# Recognizing a helical face of an AraC family regulator

The surface this binder covers, on an AraC family transcriptional regulator from Actinomycetes, is mainly one helix, where leucine and small alanines lie among positively charged arginines. All structures and outcomes here come from computation, not measurement.

Target: MRHDVVWDPGSLPDGDGDGGGNFDRNGDDGPRGGAGPPSPGRRRALVLRIRAFIQQRLHDPELSPAAVASAHHISVSHLHRLFQEQGTTVAAWIRQQRLEAASQDLADPRLFEQPVRHIATRWGFTHPAAFSRTFRNHYGVPPTDYRWRAERGAL

Starting binder: MSAADRARARELLERILSLYERVLGANRFPAERLRGIIGFLREYVRITGRDQFLADLDRIEAMPDPKEGERALIDTLVDVAADADARA

Here is the predicted structure of the unmutated complex.
């Protein structure tokens, strides 16, 4: 079984783990010497672009920290550092955005007839039991109860 | 450009980024909010003289879908921030 095909949105993988090189996560894609680091405003704009990129691709099963880093021409280490400054991880951010999108669909009257599992799959959750557990941990109620409350205007 | 103008431009860019973050985090895209951010960016262009961004702002404002406008706007914001760094 290949673990690098299945990743945990709640924690960011450390990568393949060897290859090794430098001790630290000092990223090799940064400029060297005379340029200096990007301004706080430039870093903030980059983080916002990455967050927008993620939000628009939540349904994409190929969305991953590696894919995000590749699309923005930065290393995975650099991407992790940017999200550490935001107090989170890329994987946790993706999971939270997918849960929020699913919750909006569960509460949408046009979608009340869609099975919960179809909504979960739409937003990249591959296992219904795992989706239900993750949803309950985040919202305090299972997805079916969340929808039931939305149907009765009790959200 | 004067030191005061430079400081005002930097403050305006920080305000623009904060407003964009609230639009993104709210997952709501009223055209009024997007238009307001574009207005602040036009003022930034006026202060700094960076007219190369005006075509992008015109295009974004003409987009019928606010989500497409939001996506295009952040690309312009990254370019503006990179331009500001290069001028330091």
């Amino acid at each position: 079984m290949r673990h690098d095909v299945v990743w945990d949105p709640g924690s960011l993988p450390d990568g393949d783990g060897d290859g090794g090189g430098n001790f630290d996560r000092n990223g090799d894609d940064g400029p060297r010497g005379g340029a200096g680091p990007p301004s706080p405003g430039r870093r903030r704009a980059l983080v916002l672009r990455i967050r927008a990129f993620i939000q628009q691709r939540l349904h994409d099963p190929e969305l991953s920290p590696a894919a995000v880093a590749s699309a923005h021409h930065i290393s995975v280490s650099h991407l992790h550092r940017l999200f550490q400054e935001q107090g989170t991880t890329v994987a946790a951010w993706i999971r939270q955005q997918r849960l929020e999108a699913a919750s909006q669909d569960l509460a949408d009257p046009r979608l009340f007839e869609q099975p919960v599992r179809h909504i979960a799959t739409r937003w990249g959750f591959t296992h219904p039991a795992a989706f239900s557990r993750t949803f309950r941990n985040h919202y305090g109620v299972p997805p079916t109860d969340y929808r039931w409350r939305a149907e009765r205007g009790a959200l | 450009m004067s030191a005061a103008d430079r400081a005002r431009a930097r403050e305006l860019l920080e305000r623009i980024l904060s407003l964009y973050e609230r639009v993104l985090g709210a997952n709501r895209f009223p055209a009024e909010r997007l238009r307001g951010i574009i207005g602040f960016l036009r003022e930034y262009v006026r202060i700094t003289g960076r007219d190369q961004f005006l075509a992008d702002l015109d295009r974004i404002e003409a987009m019928p879908d606010p989500k497409e406008g939001e996506r295009a706007l952040i690309d312009t914001l990254v370019d503006v921030a990179a331009d500001a760094d290069a001028r330091a």

The 88-residue minibinder meets it chiefly with helices 1 and 4. Binder L17, Y20, L24 and I74 cover the patch around target A45, L48 and A52, while binder E14, E21, D75 and D85 pair with the target's arginines.

## E to F at position 21, E to R at position 70

Binder E21 forms salt bridges with target R44 and R51 and touches L48; binder E70 has no steady contact. This candidate is far less likely to bind than the start, by the model, which finds no reliable placement for it. Losing the salt bridges is a plausible cause, though neither replacement is isolated.

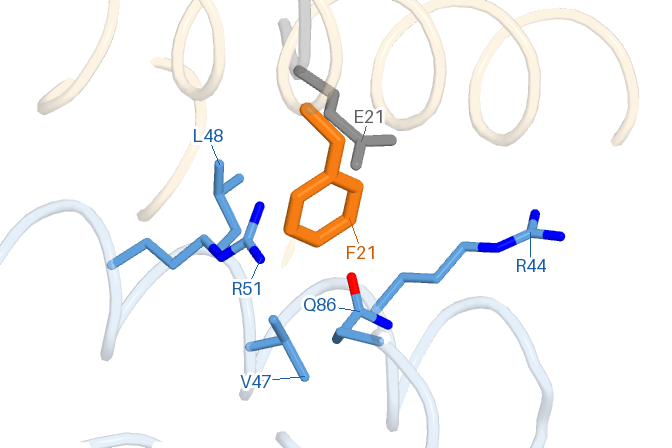
E to F at position 21 near target R44, L48 and R51, with the old side chain gray, the new one orange and the target's residues blue. The close-ups each come from a single predicted structure, whose polar contacts are dashed; the text goes by what most predictions agree on, which may be fewer bonds.

## A to V at position 81

Binder A81 rests against target R42. With valine, predicted affinity decreases. V81 also reaches target A45, but binder L17 leaves target L48, and binder A82 and D85 lose contacts. The branched side chain may crowd a close approach.

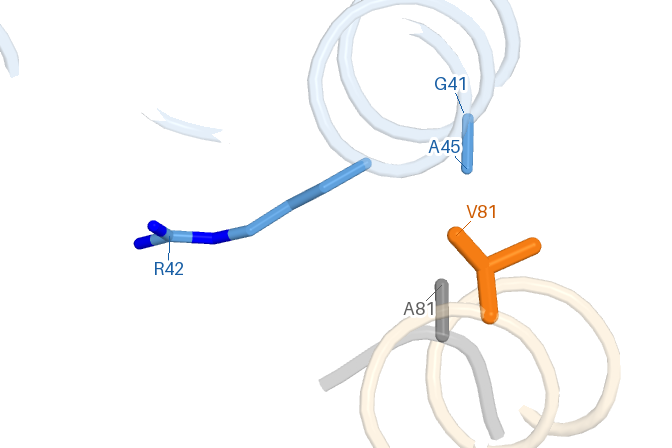
A to V at position 81 beside target G41, R42 and A45.

## E to Q at position 70

Binder E70 has no steady partner on the target. Predicted affinity increases with glutamine, making this the best design so far. Q70 has no partner either, and binder E14 loses its salt bridge to target R44, so the contacts do not explain the gain.

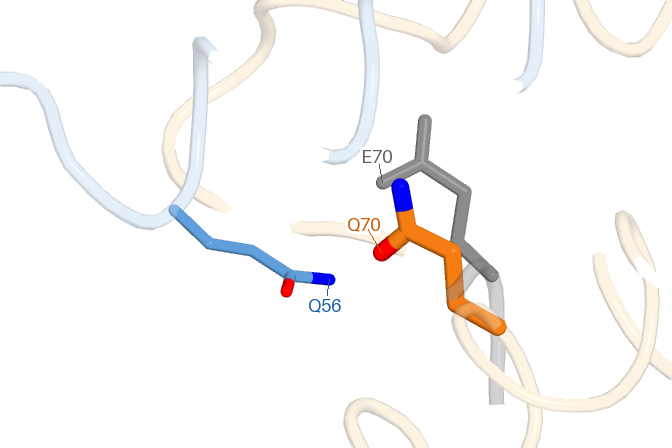
E to Q at position 70 near target Q56.

## I to E at position 74, A to Y at position 82

Binder I74 lies against target L48 and R49, and binder A82 starts out against target R42. Predicted affinity decreases sharply from the best design so far, and no dependable arrangement emerges. A charge beside leucine or a ring in alanine's space could each be responsible.

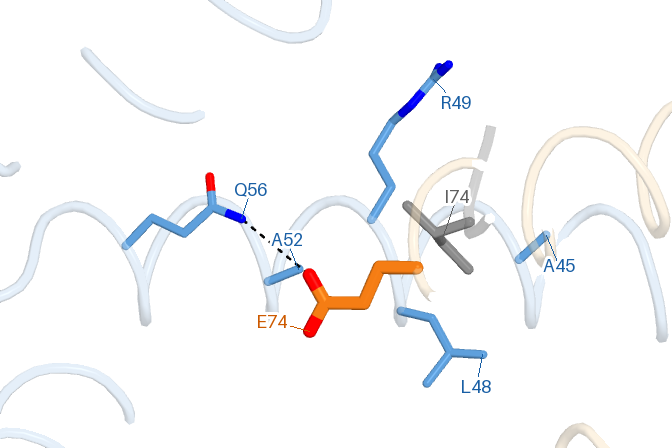
I to E at position 74 among target L48, R49 and A52.

## L to V at position 24

Binder L24 touches target R51 and A52. The valine candidate is less likely to bind, by the model. It keeps those partners, but its shorter side chain probably fills the space less well.

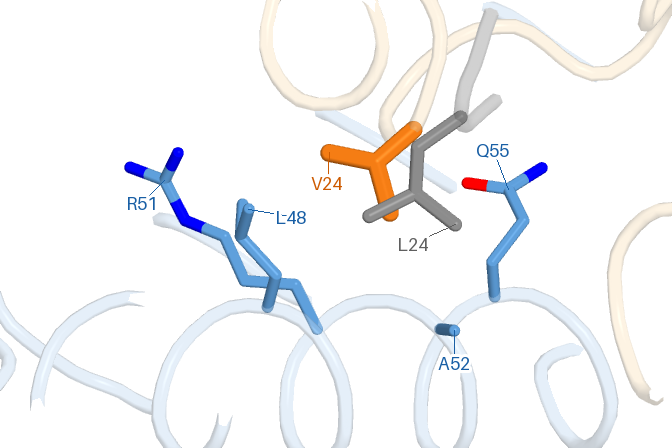
L to V at position 24 facing target L48, R51, A52 and Q55.

## K to R at position 67

Binder K67 makes no lasting target contact. Predicted affinity is about unchanged, so lysine stays. Arginine keeps the charge and only grazes target Q56.

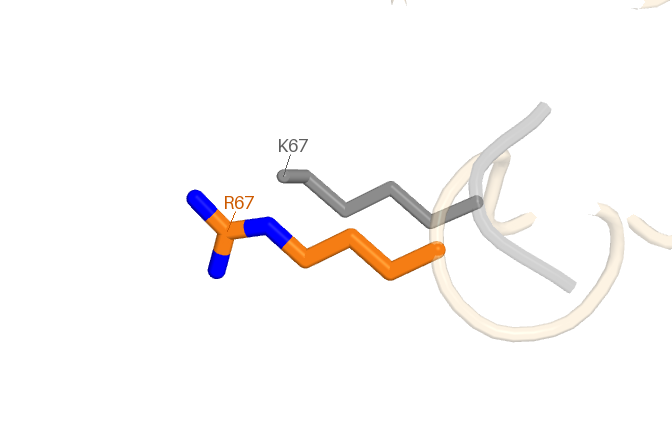
K to R at position 67, with no target residue close enough to draw.

## E to F at position 21, A to D at position 82

Binder E21 bridges target R44 and R51, and binder A82 lies by target R42. By the model, the candidate is much less likely to bind, and its placement is uncertain. Both candidates carrying F21 fare alike, which casts suspicion on the ring without clearing its companions.

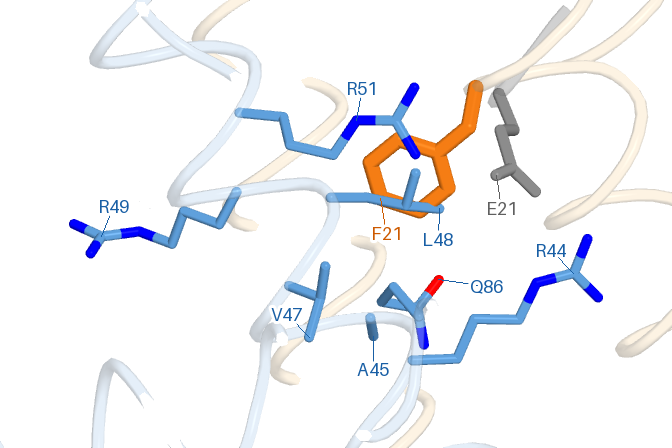
E to F at position 21, laid onto the earlier design's pose, near target R44, L48 and R51.

## Y to L at position 20, K to R at position 67

Binder Y20 leans on target L48, while binder K67 has no regular partner. Predicted affinity increases, and both replacements are carried forward. L20 still meets target L48, and R67 has no steady contact. Binder E14 regains target R44 and binder L77 reaches target A45, although binder L17, E21 and L24 each lose a contact. Since R67 alone made little difference, leucine probably supplies the gain, perhaps fitting the nonpolar patch better than tyrosine.

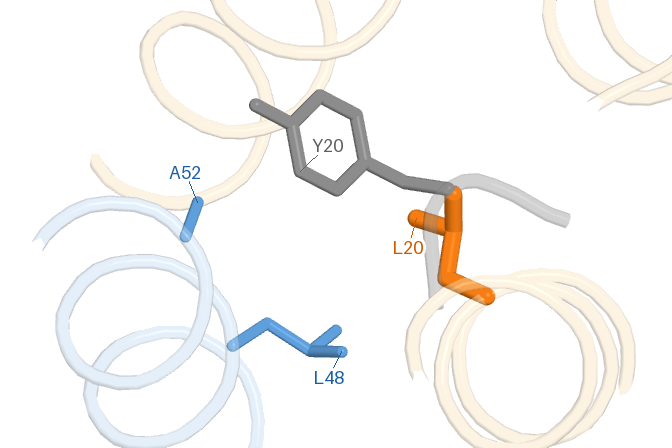
Y to L at position 20 beside target L48 and A52.

## L to M at position 17, N to F at position 27

Binder L17 covers target R44 and A45; binder N27, in a loop, brushes target E100 and Q104. Against the best design so far, predicted affinity decreases. M17 keeps leucine's partners, and F27 reaches target Q55, L58, A101 and W123. Broader contact need not mean a better fit, though either replacement could carry the cost.

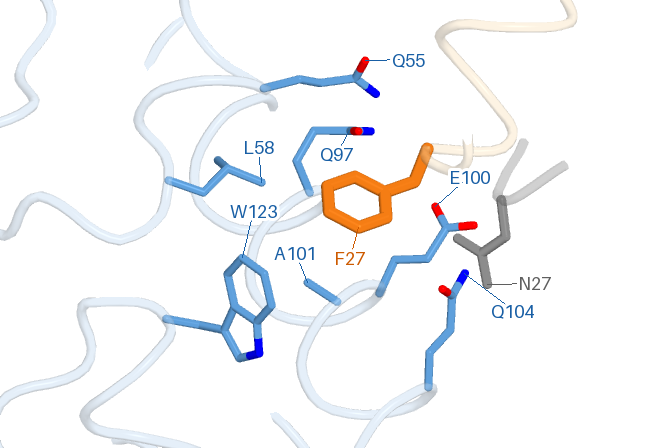
N to F at position 27 among target Q55, L58, A101 and W123.

## A to P at position 3

Binder A3 has no steady target contact. The candidate is about as likely to bind, by the model, and is not kept. Proline makes no contact either, and is often tolerated near the start of a helix.

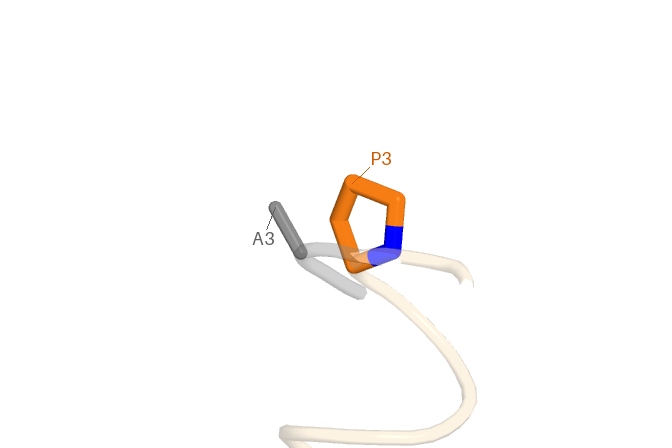
A to P at position 3, with no target residue within drawing range.

## E to R at position 14, I to P at position 74

Binder E14 pairs with target R44, and binder I74 contacts target L48 and R49. There is a large decrease in predicted affinity. R14 hardly meets target R44, P74 retains only R49, and binder L24, R71 and L77 lose contacts. Charge repulsion and a proline distorting helix 4 may both contribute.

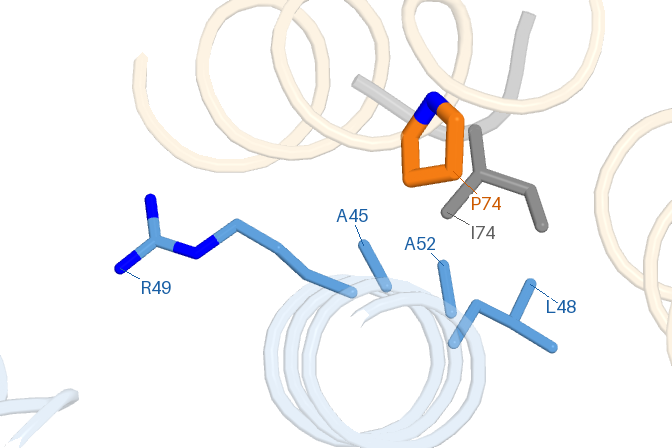
I to P at position 74 near target A45, L48 and R49.

## R to E at position 22

Binder R22 does not steadily engage the target. Predicted affinity holds roughly level, and arginine stays. Glutamate finds no partner either, suggesting that added negative charge does little unless it meets a target arginine.

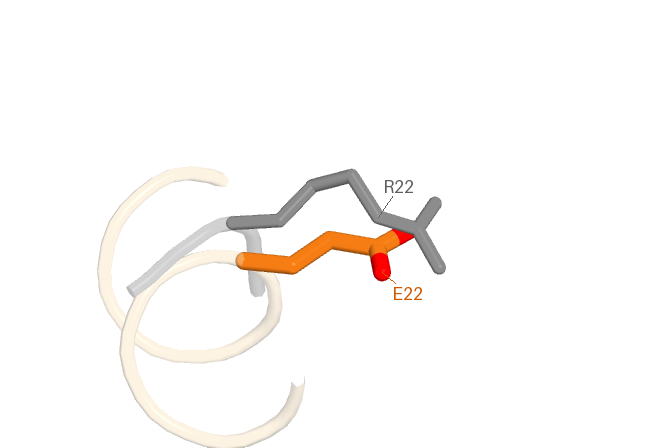
R to E at position 22, with no target residue near enough to show.

## L to D at position 17, A to W at position 82

Binder L17 sits on target R44 and A45, and binder A82 originally borders target R42. The candidate is far less likely to bind, by the model, with no trustworthy binding geometry. Aspartate may put a charge where nonpolar cover is needed, and tryptophan may be too bulky; their effects cannot be separated.

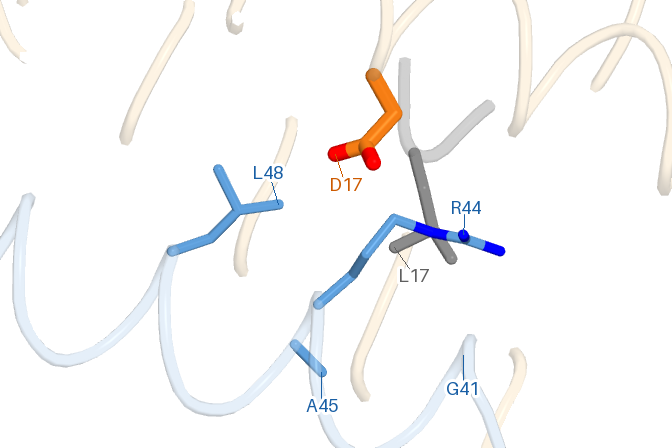
L to D at position 17 by target G41, R44, A45 and L48.

## I to Q at position 37, I to T at position 47

Both isoleucines belong to binder helix 2 and lack steady target contacts. Predicted affinity increases, and this becomes the best design so far. Neither new residue engages the target, but the binder shifts. Its L17, E21 and L24 regain target L48, R51 and A52, respectively, while its I74 leaves target L48 and R49. The effect appears indirect and cannot be assigned to either replacement.

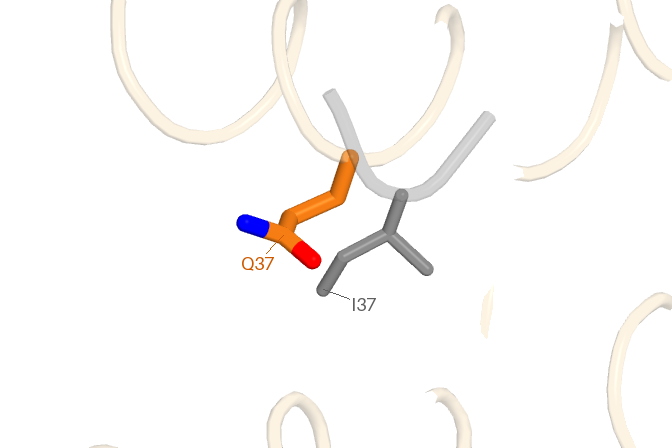
I to Q at position 37, with the old binder laid onto the new pose and no target residue close enough to draw.

## N to Y at position 27

Binder N27 now hydrogen bonds to target Q104. With tyrosine, the design is less likely to bind, by the model. The ring touches target E100, A101, Q104 and W123 but gives up the hydrogen bond. As with the phenylalanine candidate, a small polar residue seems to suit this edge better.

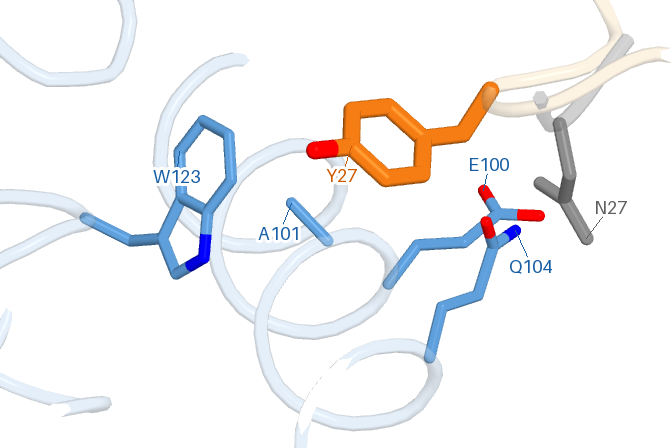
N to Y at position 27 among target E100, A101, Q104 and W123.

## L to A at position 17, L to I at position 20

Binder L17 spans target R44, A45 and L48, and binder L20 also meets target L48. Predicted affinity decreases steeply, leaving no well-defined complex. Shortening one side chain and moving the other's branch point may together uncover the nonpolar patch.

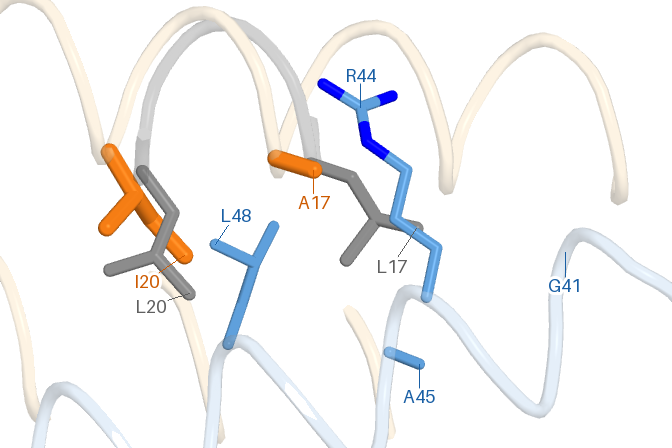
L to A at position 17 and L to I at position 20, laid onto the earlier design's pose, near target R44, A45 and L48.

## E to N at position 21

Binder E21 pairs with target R44 and R51 and touches L48. Asparagine makes the design less likely to bind, by the model. It still touches target L48 and hydrogen bonds to R51, but the salt bridges are gone. This lone replacement suggests that glutamate's charge and reach matter.

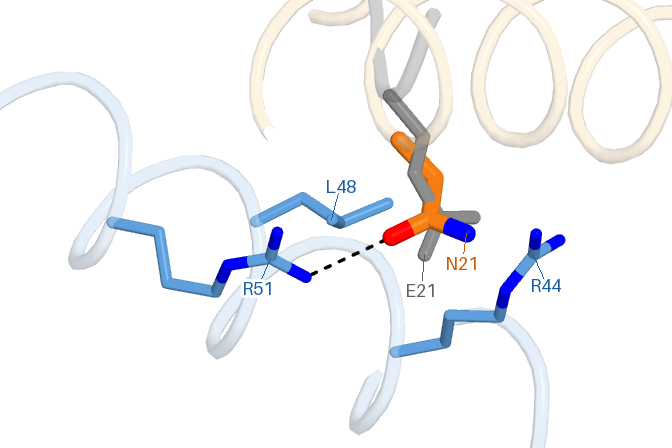
E to N at position 21 beside target R44, L48 and R51.

## L to F at position 24

Binder L24 nestles against target R51, A52 and Q55. With phenylalanine, predicted affinity decreases greatly. The ring additionally reaches target L48 and W93, but the binder moves, parting its L17 from target L48 and its E21 from target R51. Together with the valine result, this suggests a space sized for leucine.

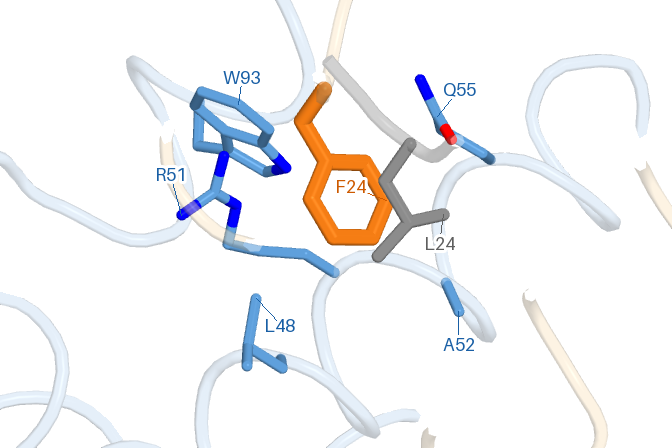
L to F at position 24 among target L48, R51, A52, Q55 and W93.

## What this target wants from a binder

The best design overall carries Y to L at position 20, I to Q at position 37, I to T at position 47, K to R at position 67 and E to Q at position 70. By the model, it is far more likely to bind than the start, and its interface is confidently predicted.

Final binder: MSAADRARARELLERILSLLERVLGANRFPAERLRGQIGFLREYVRTTGRDQFLADLDRIEAMPDPREGQRALIDTLVDVAADADARA

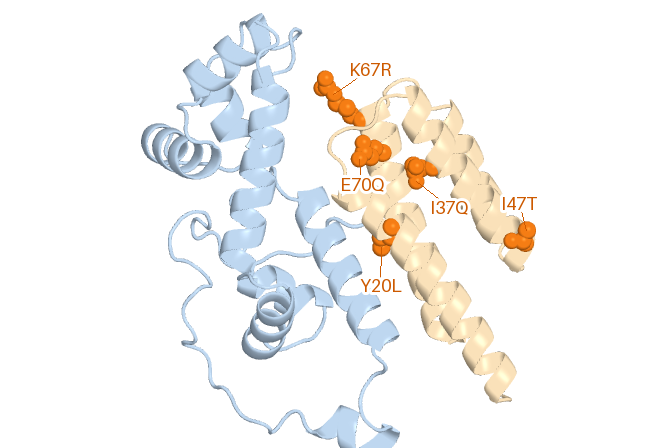
The final complex, with the target pale blue, the binder pale orange and side chains that differ from the start as orange spheres.

The predictions favor leucines at binder positions 17, 20 and 24, covering target A45, L48 and A52, with nonpolar I74 alongside. Around them they favor acids placed against arginines: binder E21 with target R44 and R51, and, with less direct evidence, binder E14 with target R44 and binder D85 with target R42.

At the edge, small polar binder N27 suits target Q104. The final model also pairs binder R28 and R67 with target D105 and D108, and binder R71 and D75 with target Q56. Residues without target contacts deserve attention too, as Q70 and the Q37 and T47 pair show.

The predictions disfavor removing the charge at binder position 21, going smaller or larger than leucine at 24, aromatic rings at 27 and valine at 81. Charge or proline at 74, aspartate or alanine at 17 and replacements at 82 are also suspect, though seen only in combination. Matching size and charge appears to count for more than touching more of the target.